How does a small protein grip a long helix whose greasy stripe is bordered by charges? That is the problem posed by this site on an XRE family transcriptional regulator from Pseudonocardiaceae, approached here with a two-helix minibinder. Every structure and binding outcome below is computed rather than measured.

The target sequence is: MPEDWAAVAQAINERVTELGWRQRELARRSGVSQAIVREIQHHTVERRRSPRTLESLSVALGWHPQHLDAVLHGRTPPALDPATTDRSGLLSARMDALEHRLAEITERLDELKVDLATVIEHVRSTS

The starting binder is: MDKEKLKKLLKKFKELFPIASESAAEAEELYEEVNGAKSIKLYQKYKKVLKDNEEIIKDIEKLLK

Here is the predicted structure of the unmutated complex.
Amino acid sequence: MPEDWAAVAQAINERVTELGWRQRELARRSGVSQAIVREIQHHTVERRRSPRTLESLSVALGWHPQHLDAVLHGRTPPALDPATTDRSGLLSARMDALEHRLAEITERLDELKVDLATVIEHVRSTS
Amino acid sequence: MDKEKLKKLLKKFKELFPIASESAAEAEELYEEVNGAKSIKLYQKYKKVLKDNEEIIKDIEKLLK
Repeated sequence: MPEDWAAVAQAINERVTELGWRQRELARRSGVSQAIVREIQHHTVERRRSPRTLESLSVALGWHPQHLDAVLHGRTPPALDPATTDRSGLLSARMDALEHRLAEITERLDELKVDLATVIEHVRSTS
Repeated sequence: MDKEKLKKLLKKFKELFPIASESAAEAEELYEEVNGAKSIKLYQKYKKVLKDNEEIIKDIEKLLK
């Protein structure tokens, strides 16, 4: 499925309108620069974005962290509990995404630590 | 010494650091907005991950000197 950045822009714009957010609120909440947010919202430049960018925007908008990635690839977005669409739910969804990312980063760090320990042990056994 | 393996690992730790740093900044912003125990703990966990990653980077760089 080709990437559908127009669908991503549409989803974001509709959600921002539902939430009643002013110009810079999405950037502030997502941690994504205002310039990048505007490029994605207006579909003015099609550039490769990091997976974190779409995840951050999805969470800030009160969606599953993979919501916009699913939209980009023409898949049905994963559901969140409907109760997470209000302001309290949006903050909770953002917290959940950060916890998920922390778990992934921690797992990756732990994997690298194991690899490092292996290399260090090899060095000691060859000296 | 297997310096090439250490250099490859160093690169991987350095690639992880900015990813974690972006998320830590977002966690800091969230904890300031919510100001609750859960958000503070989340931010503190990110800071610990960043500290661990940074310390390992320094340790590997020292070994490569």

Residues numbered above 65 belong to the target; lower numbers are the binder's unless stated otherwise. Each variant is compared with the parent sequence, the best design so far, which changes only when a variant beats it.

Does the binder become less sticky with valine in place of Leu30, glutamate in place of Ala37, asparagine in place of Ile56 and leucine in place of Asp59? Leu30 touches Arg94, Met95 and Leu98, Ile56 touches Lys113, and the others lack steady contacts. No, it is predicted to become stickier, and this becomes the parent sequence. Val30 adds Leu91, Asn56 meets Leu116, and Leu59 grazes Leu116 and Ile120. Wider coverage of the stripe may explain the gain.

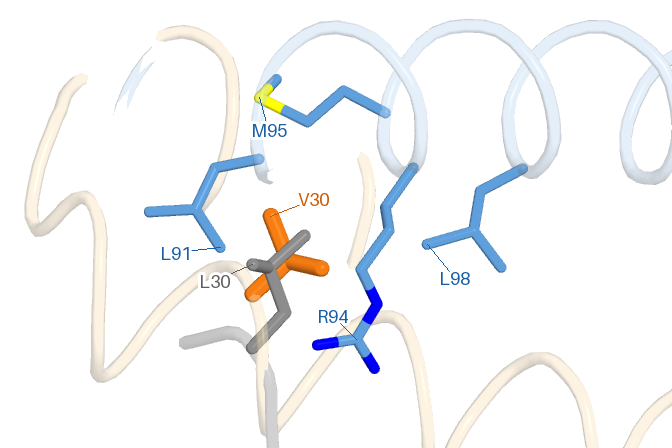
Valine (orange) in place of Leu30 (gray), with target Leu91, Arg94, Met95 and Leu98 (blue). Dashes in these pictures mark polar contacts in a single prediction; the text counts only contacts that most of the models share.

Do phenylalanines in place of Leu16 and Glu26, isoleucine in place of Ala27 and asparagine in place of Asp52 improve binding? Leu16 rests against Ile105, Arg108 and Leu109, Ala27 grazes Leu98, and the acids pair with Arg101 and Lys113 respectively. No, predicted binding is far worse. Phe16 adds Leu112 and Ile27 adds Met95, but both salt bridges vanish, probably outweighing the extra packing.

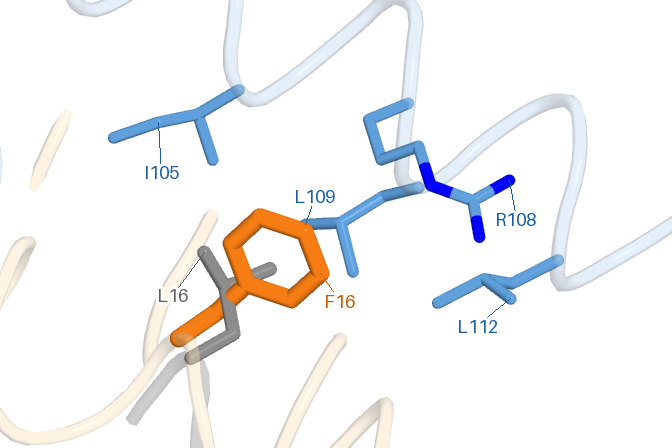
Phenylalanine in place of Leu16, with target Ile105, Arg108, Leu109 and Leu112.

Where does a variant stand with lysine in place of Leu16, methionines in place of Glu33 and Leu42, and valine in place of Ile60? The originals touch Ile105, Leu91, Met95 and Leu116 respectively. It is predicted to fall far behind. Lys16 loses Ile105 and Met42 loses Met95, suggesting a poorer hydrophobic fit.

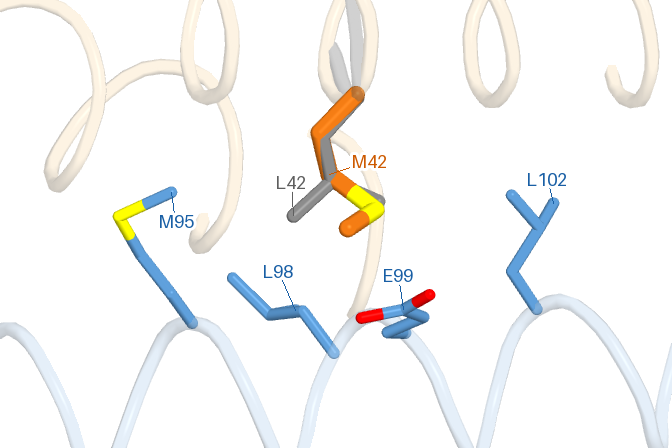
Methionine in place of Leu42, with target Met95, Leu98, Glu99 and Leu102.

How does binding look with tyrosine in place of Leu6, aspartate in place of Glu15, glutamate in place of Ile19 and methionine in place of Ala20? In this first helix, Leu6 meets Val119, Ile19 and Ala20 meet Ile105, and Glu15 is free. Poor: modelled binding deteriorates. Tyr6 adds Val123 and Met20 adds Leu109, but Glu19 puts a possibly unwelcome charge beside nonpolar Ile105.

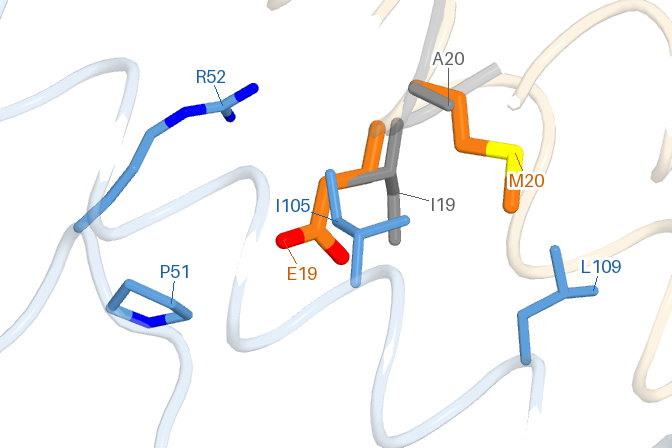
Glutamate in place of Ile19 and methionine in place of Ala20, with target Ile105 and Leu109.

Is it true that binding holds steady with alanine in place of Phe13, proline in place of Glu29, threonine in place of Val34 and valine in place of Ile60? Phe13 spans Leu109, Leu112, Lys113 and Leu116; the others meet Arg94, Leu91 and Leu116 respectively. False; predicted binding is much weaker. Ala13 only grazes Leu112, while Pro29 loses a salt bridge and may disturb its helix.

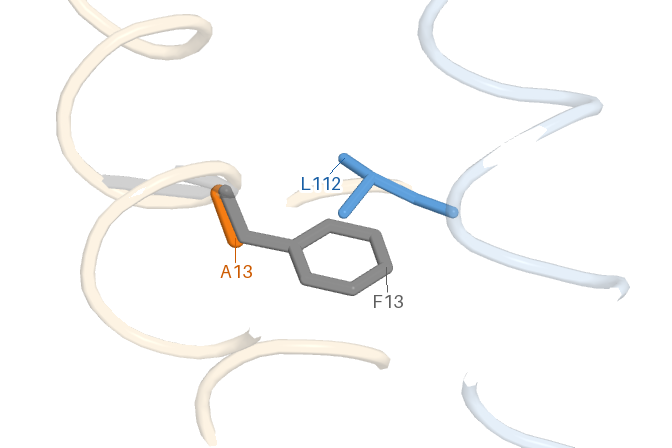
Alanine in place of Phe13, with target Leu112.

Is binding better, worse or the same with asparagine in place of Ser23, glutamate in place of Val30 and tryptophan in place of Asn56? Ser23 hydrogen-bonds to Arg101, Val30 sits on the stripe, and Asn56 meets Leu116. Far worse, by prediction. Glu30 pairs with Arg94 but leaves Leu91 and Leu98. Trp56 reaches Lys113, which loses its bridge to Asp52. Both exchanges may be costly.

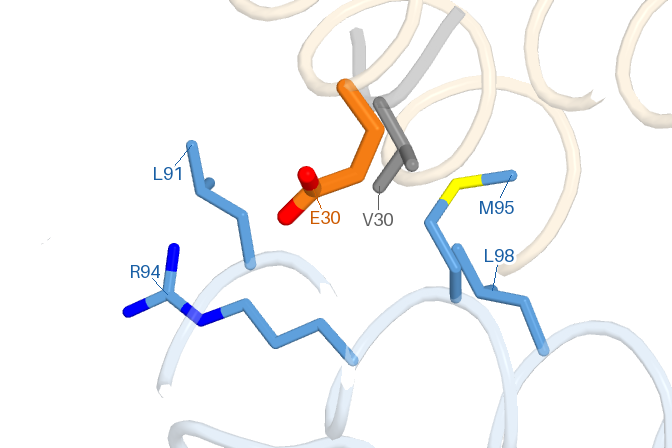
Glutamate in place of Val30, with target Leu91, Arg94, Met95 and Leu98.

Does the binder become less sticky with leucine in place of Lys12, tyrosine in place of Glu15, histidine in place of Asp52 and lysine in place of Asn53? Lys12 touches Leu112, Asp52 pairs with Lys113, and Asn53 meets Leu109. Yes, it is predicted to be far less sticky. No reliable bound arrangement emerges, so contacts cannot explain why.

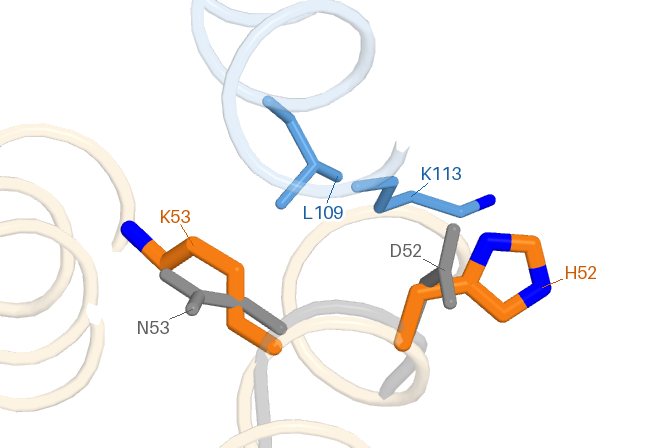
Histidine in place of Asp52 and lysine in place of Asn53, overlaid on the parent complex with target Leu109 and Lys113.

Do prolines in place of Leu16 and Asp52, with lysine in place of Glu26, make the binder stick better? Leu16 and Asp52 both touch Leu109, and Glu26 pairs with Arg101. No, computed binding is far worse, and the binder's placement is uncertain. Proline, lacking a backbone amide hydrogen, may disrupt both helices, while Lys26 could repel Arg101.

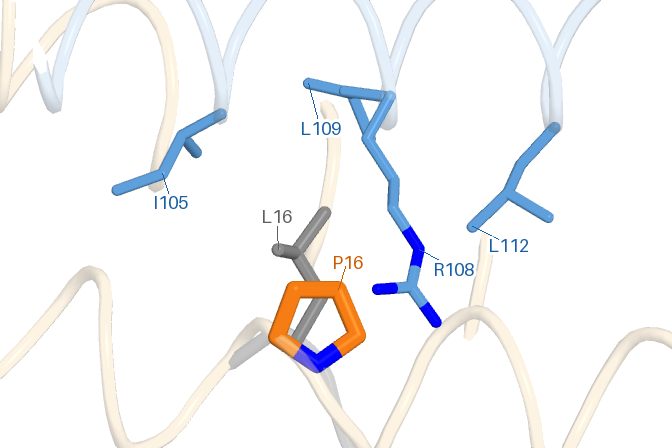
Proline in place of Leu16, overlaid on the parent complex with target Ile105, Arg108 and Leu109.

Where does a variant stand with phenylalanine in place of Leu9, isoleucine in place of Leu42, glutamate in place of Asp52 and serine in place of Leu63? The originals touch Leu116, Leu98, Lys113 and Ile120 respectively. Behind the parent sequence, by prediction. Phe9 gains contacts, but Ile42 leaves Leu98. Likelier liabilities are Ser63 losing Ile120 and Glu52, though still bridging Lys113, approaching the like charge of Asp110.

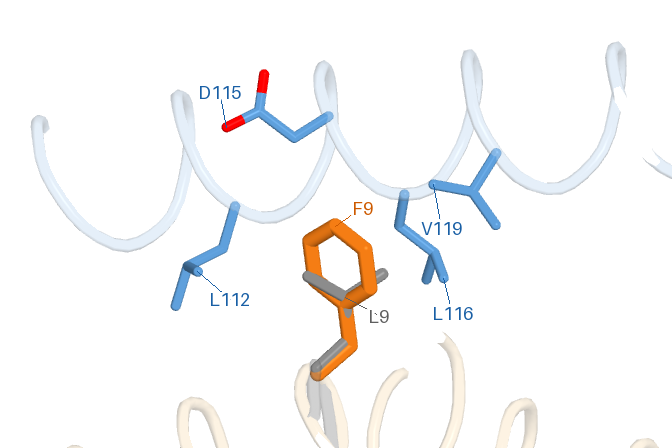
Phenylalanine in place of Leu9, with target Leu112, Asp115, Leu116 and Val119.

How does binding look with aspartates in place of Ser23 and Leu59, and arginine in place of Lys38? Ser23 bonds to Arg101, Leu59 grazes the stripe, and Lys38 touches Met95. Unremarkable: predicted binding is about unchanged. Asp23 pairs with Arg101, Arg38 pairs with Asp96 and Glu99, and Asp59 sits free. The new salt bridges may barely repay the cost of shedding water.

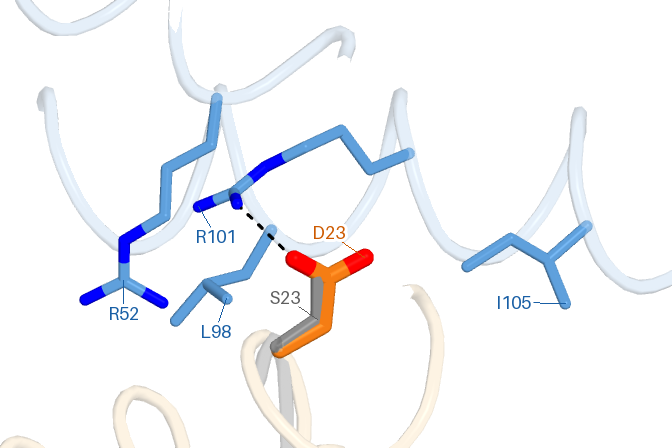
Aspartate in place of Ser23, with target Leu98, Arg101 and Ile105.

Is it true that binding stays about equal with phenylalanine in place of Met1, arginine in place of Leu16 and valine in place of Leu42? Met1 is free, while the leucines cover Ile105 and Leu98 respectively. False; modelled binding is far worse. Phe1 reaches Val123, but both those leucine contacts disappear, Asp52 loses its bridge, and Arg16 probably repels nearby Arg108.

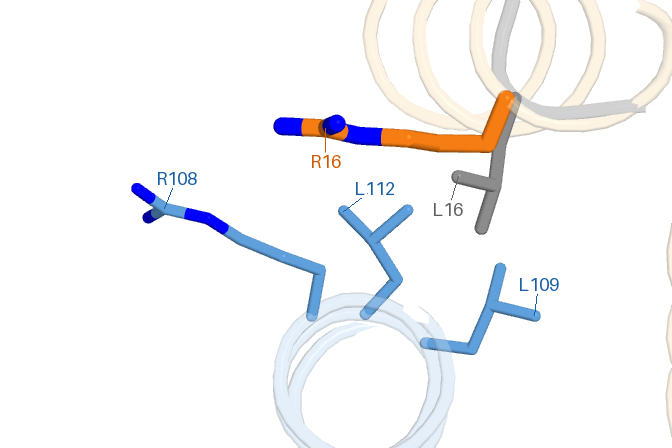
Arginine in place of Leu16, with target Arg108, Leu109 and Leu112.

Is binding better, worse or the same with alanine in place of Ser23, isoleucine in place of Asn56 and phenylalanine in place of Ile60? Ser23 bonds to Arg101, and the others touch Leu116. Much worse, the prediction says. Ala23 loses the hydrogen bond and Ile56 shifts to Lys113, either of which may hurt; Phe60 keeps Leu116.

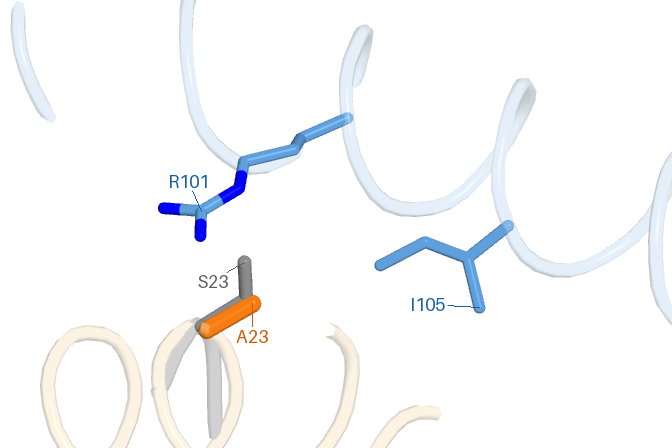
Alanine in place of Ser23, with target Arg101 and Ile105.

Does the binder become less sticky with phenylalanine in place of Leu16, methionine in place of Ala20 and leucine in place of Tyr46? The first two touch Ile105, while Tyr46, on the second helix, hydrogen-bonds to the backbone of Leu98 and Leu102. Yes, it is expected to be less sticky. Phe16 trades Ile105 for Leu112, and Leu46 merely touches Leu102, so the missing hydroxyl may matter.

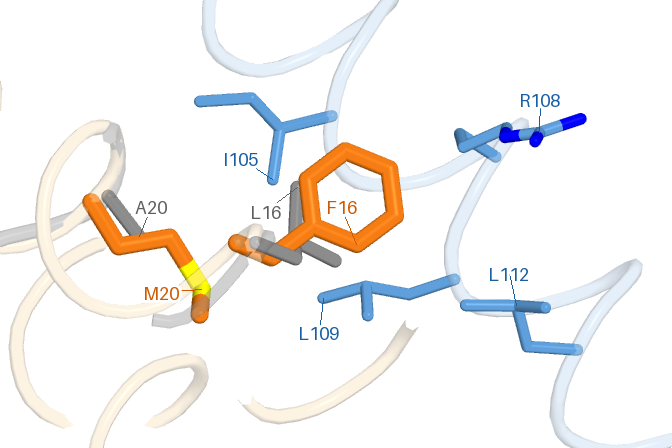
Phenylalanine in place of Leu16 and methionine in place of Ala20, with target Ile105, Leu109 and Leu112.

Do glutamate in place of Lys12, leucines in place of Phe13 and Glu29, and isoleucine in place of Leu42 improve binding? Lys12 and Phe13 share Leu112, Glu29 pairs with Arg94, and Leu42 covers Leu98. No, predicted binding stays roughly where it is. Leu13 keeps only Leu112 and Ile42 leaves Leu98, but a new bridge from Glu12 to Arg108 may compensate.

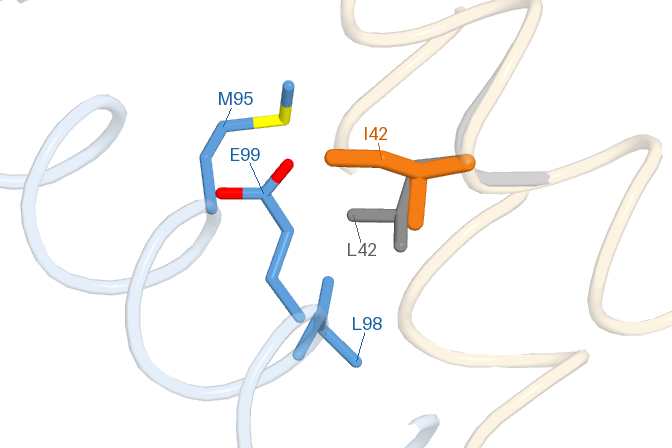
Isoleucine in place of Leu42, with target Met95, Leu98 and Glu99.

Where does a variant stand with aspartates in place of Ser23 and Glu29, glycine in place of Val49 and glutamate in place of Asp52? Val49 grazes the stripe; the others engage Arg101, Arg94 and Lys113 respectively. It is computed to fall behind. Asp23 and Glu52 form salt bridges, but the shorter Asp29 loses that pairing with Arg94, and flexible glycine may loosen the second helix.

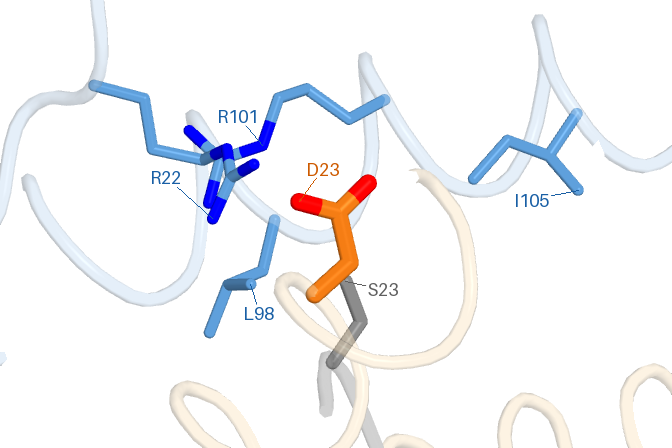
Aspartate in place of Ser23, with target Leu98, Arg101 and Ile105.

How does binding look with serine in place of Met1, leucine in place of Val34 and arginine in place of Lys45? Met1 is free, Val34 touches Leu91, and Lys45 touches Leu102. Promising: predicted binding improves, and this becomes the parent sequence. Ser1 stays free and Arg45 keeps Leu102. The longer Leu34 reaches both Leu91 and Met95, a plausible contribution, though untested alone.

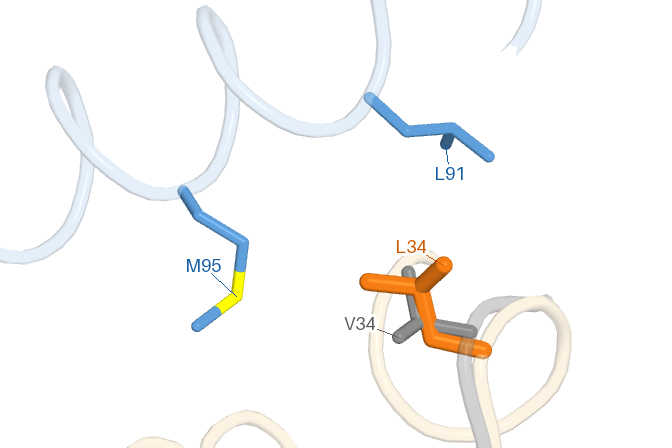
Leucine in place of Val34, with target Leu91 and Met95.

Is it true that binding holds steady with glutamine in place of Leu16, aspartate in place of Ser23 and glycine in place of Asn35? Leu16 covers Ile105, Arg108 and Leu109, Ser23 bonds to Arg101, and Asn35 lies free in the loop. False; predicted binding is worse. Asp23 pairs with Arg101, but Gln16 keeps only Leu109, suggesting that a polar amide suits this patch poorly.

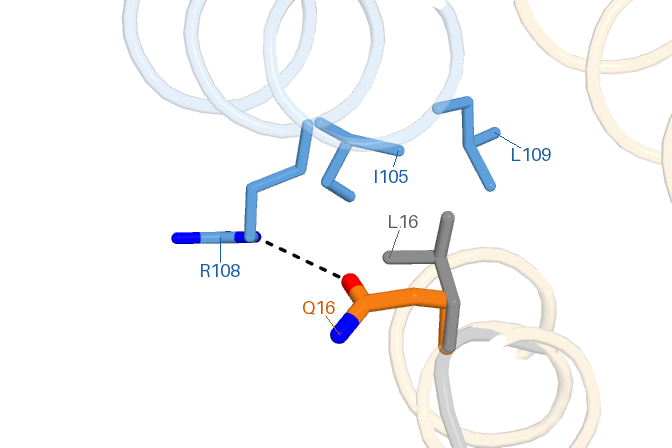
Glutamine in place of Leu16, with target Ile105, Arg108 and Leu109.

Is binding better, worse or the same with glutamine in place of Leu16, lysine in place of Ile19 and glycine in place of Asn35? Leu16 rests on Ile105, which Ile19 now only brushes. Worse, as modelled. Lys19 still brushes Ile105, but Gln16 loses it again. The loop glycine, present in both glutamine-16 variants, could also contribute.

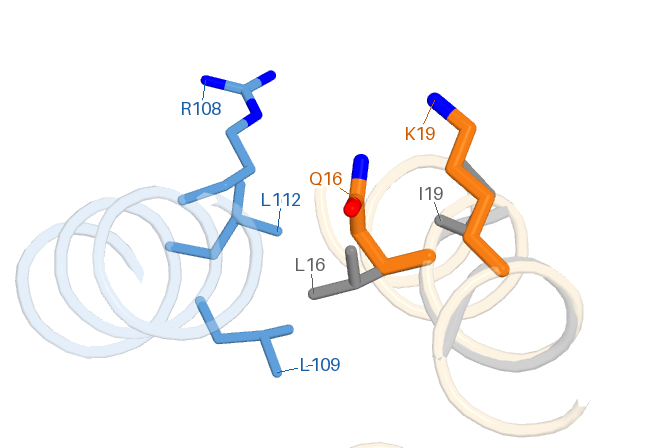
Glutamine in place of Leu16 and lysine in place of Ile19, with target Arg108, Leu109 and Leu112.

Does the binder become less sticky with glutamines in place of Lys12, Glu22 and Ile60, and proline in place of Glu33? Lys12 lies near Arg108, Glu22 is free, Ile60 touches Leu116, and Glu33 pairs with Arg87. Yes, it is predicted to be less sticky. Gln12 hydrogen-bonds to Arg108, but Pro33 loses the salt bridge and meets the target's Leu19 and Trp21. Leu34 also leaves Leu91, suggesting a distorted helix end.

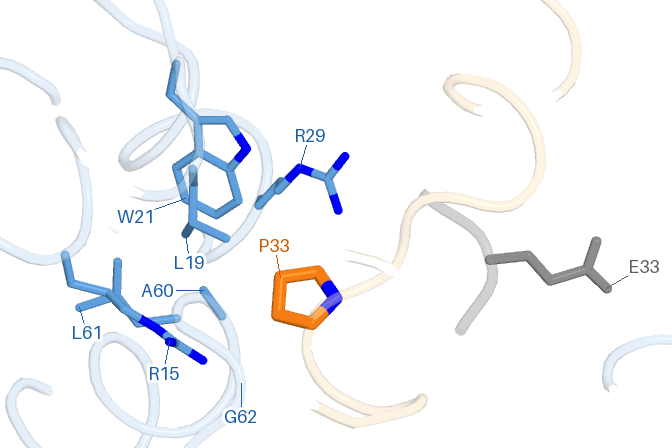
Proline in place of Glu33, with the target's Arg15, Leu19, Trp21 and Arg29.

The best design overall carries forward Ser1, Val30, Leu34, Glu37, Arg45, Asn56 and Leu59. It has a confidently modelled interface and is predicted to bind far better than the starting binder.

Its sequence is: SDKEKLKKLLKKFKELFPIASESAAEAEEVYEELNGEKSIKLYQRYKKVLKDNEENIKLIEKLLK

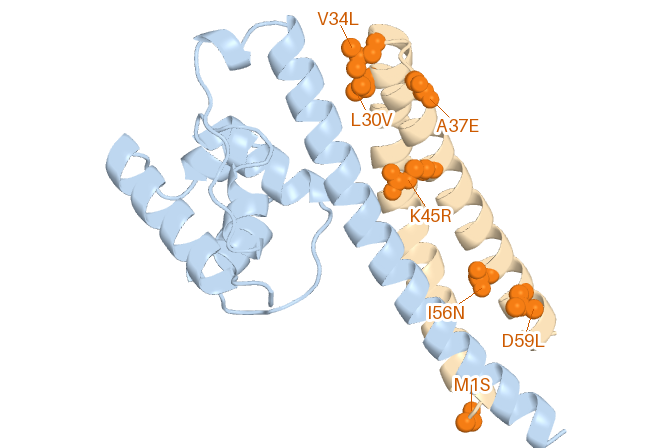
The whole final complex, with the target pale blue, the binder pale orange and side chains that differ from the start as orange spheres.

What, then, does this target want? The predictions favor nonpolar cover along its whole stripe: Val30, Leu34 and Leu42 around Leu91, Met95 and Leu98; Phe13, Leu16 and Ala20 across Ile105, Leu109 and Leu112; and Leu6, Leu9, Ile60 and Leu63 against Leu116, Val119 and Ile120. Tyr46 contributes both a ring and hydrogen bonds to the target backbone. Fit seems to matter more than bulk, since one gain includes a smaller side chain at position 30 and the other a larger one at 34.

Along the borders, the predictions favor acidic or hydrogen-bonding partners for the target's positive charges: Glu33 for Arg87, Glu26 and Glu29 for Arg94, Ser23 and Glu26 for Arg101, and Asp52 for Lys113. Extra salt bridges bring no assured gain. Every variant that replaces Leu16, Asp52 or Ile60, or puts proline in a helix, is predicted to bind worse, as are those that place a charge at position 19 or 30. Because the substitutions always come in groups, these preferences remain inferences about any single position.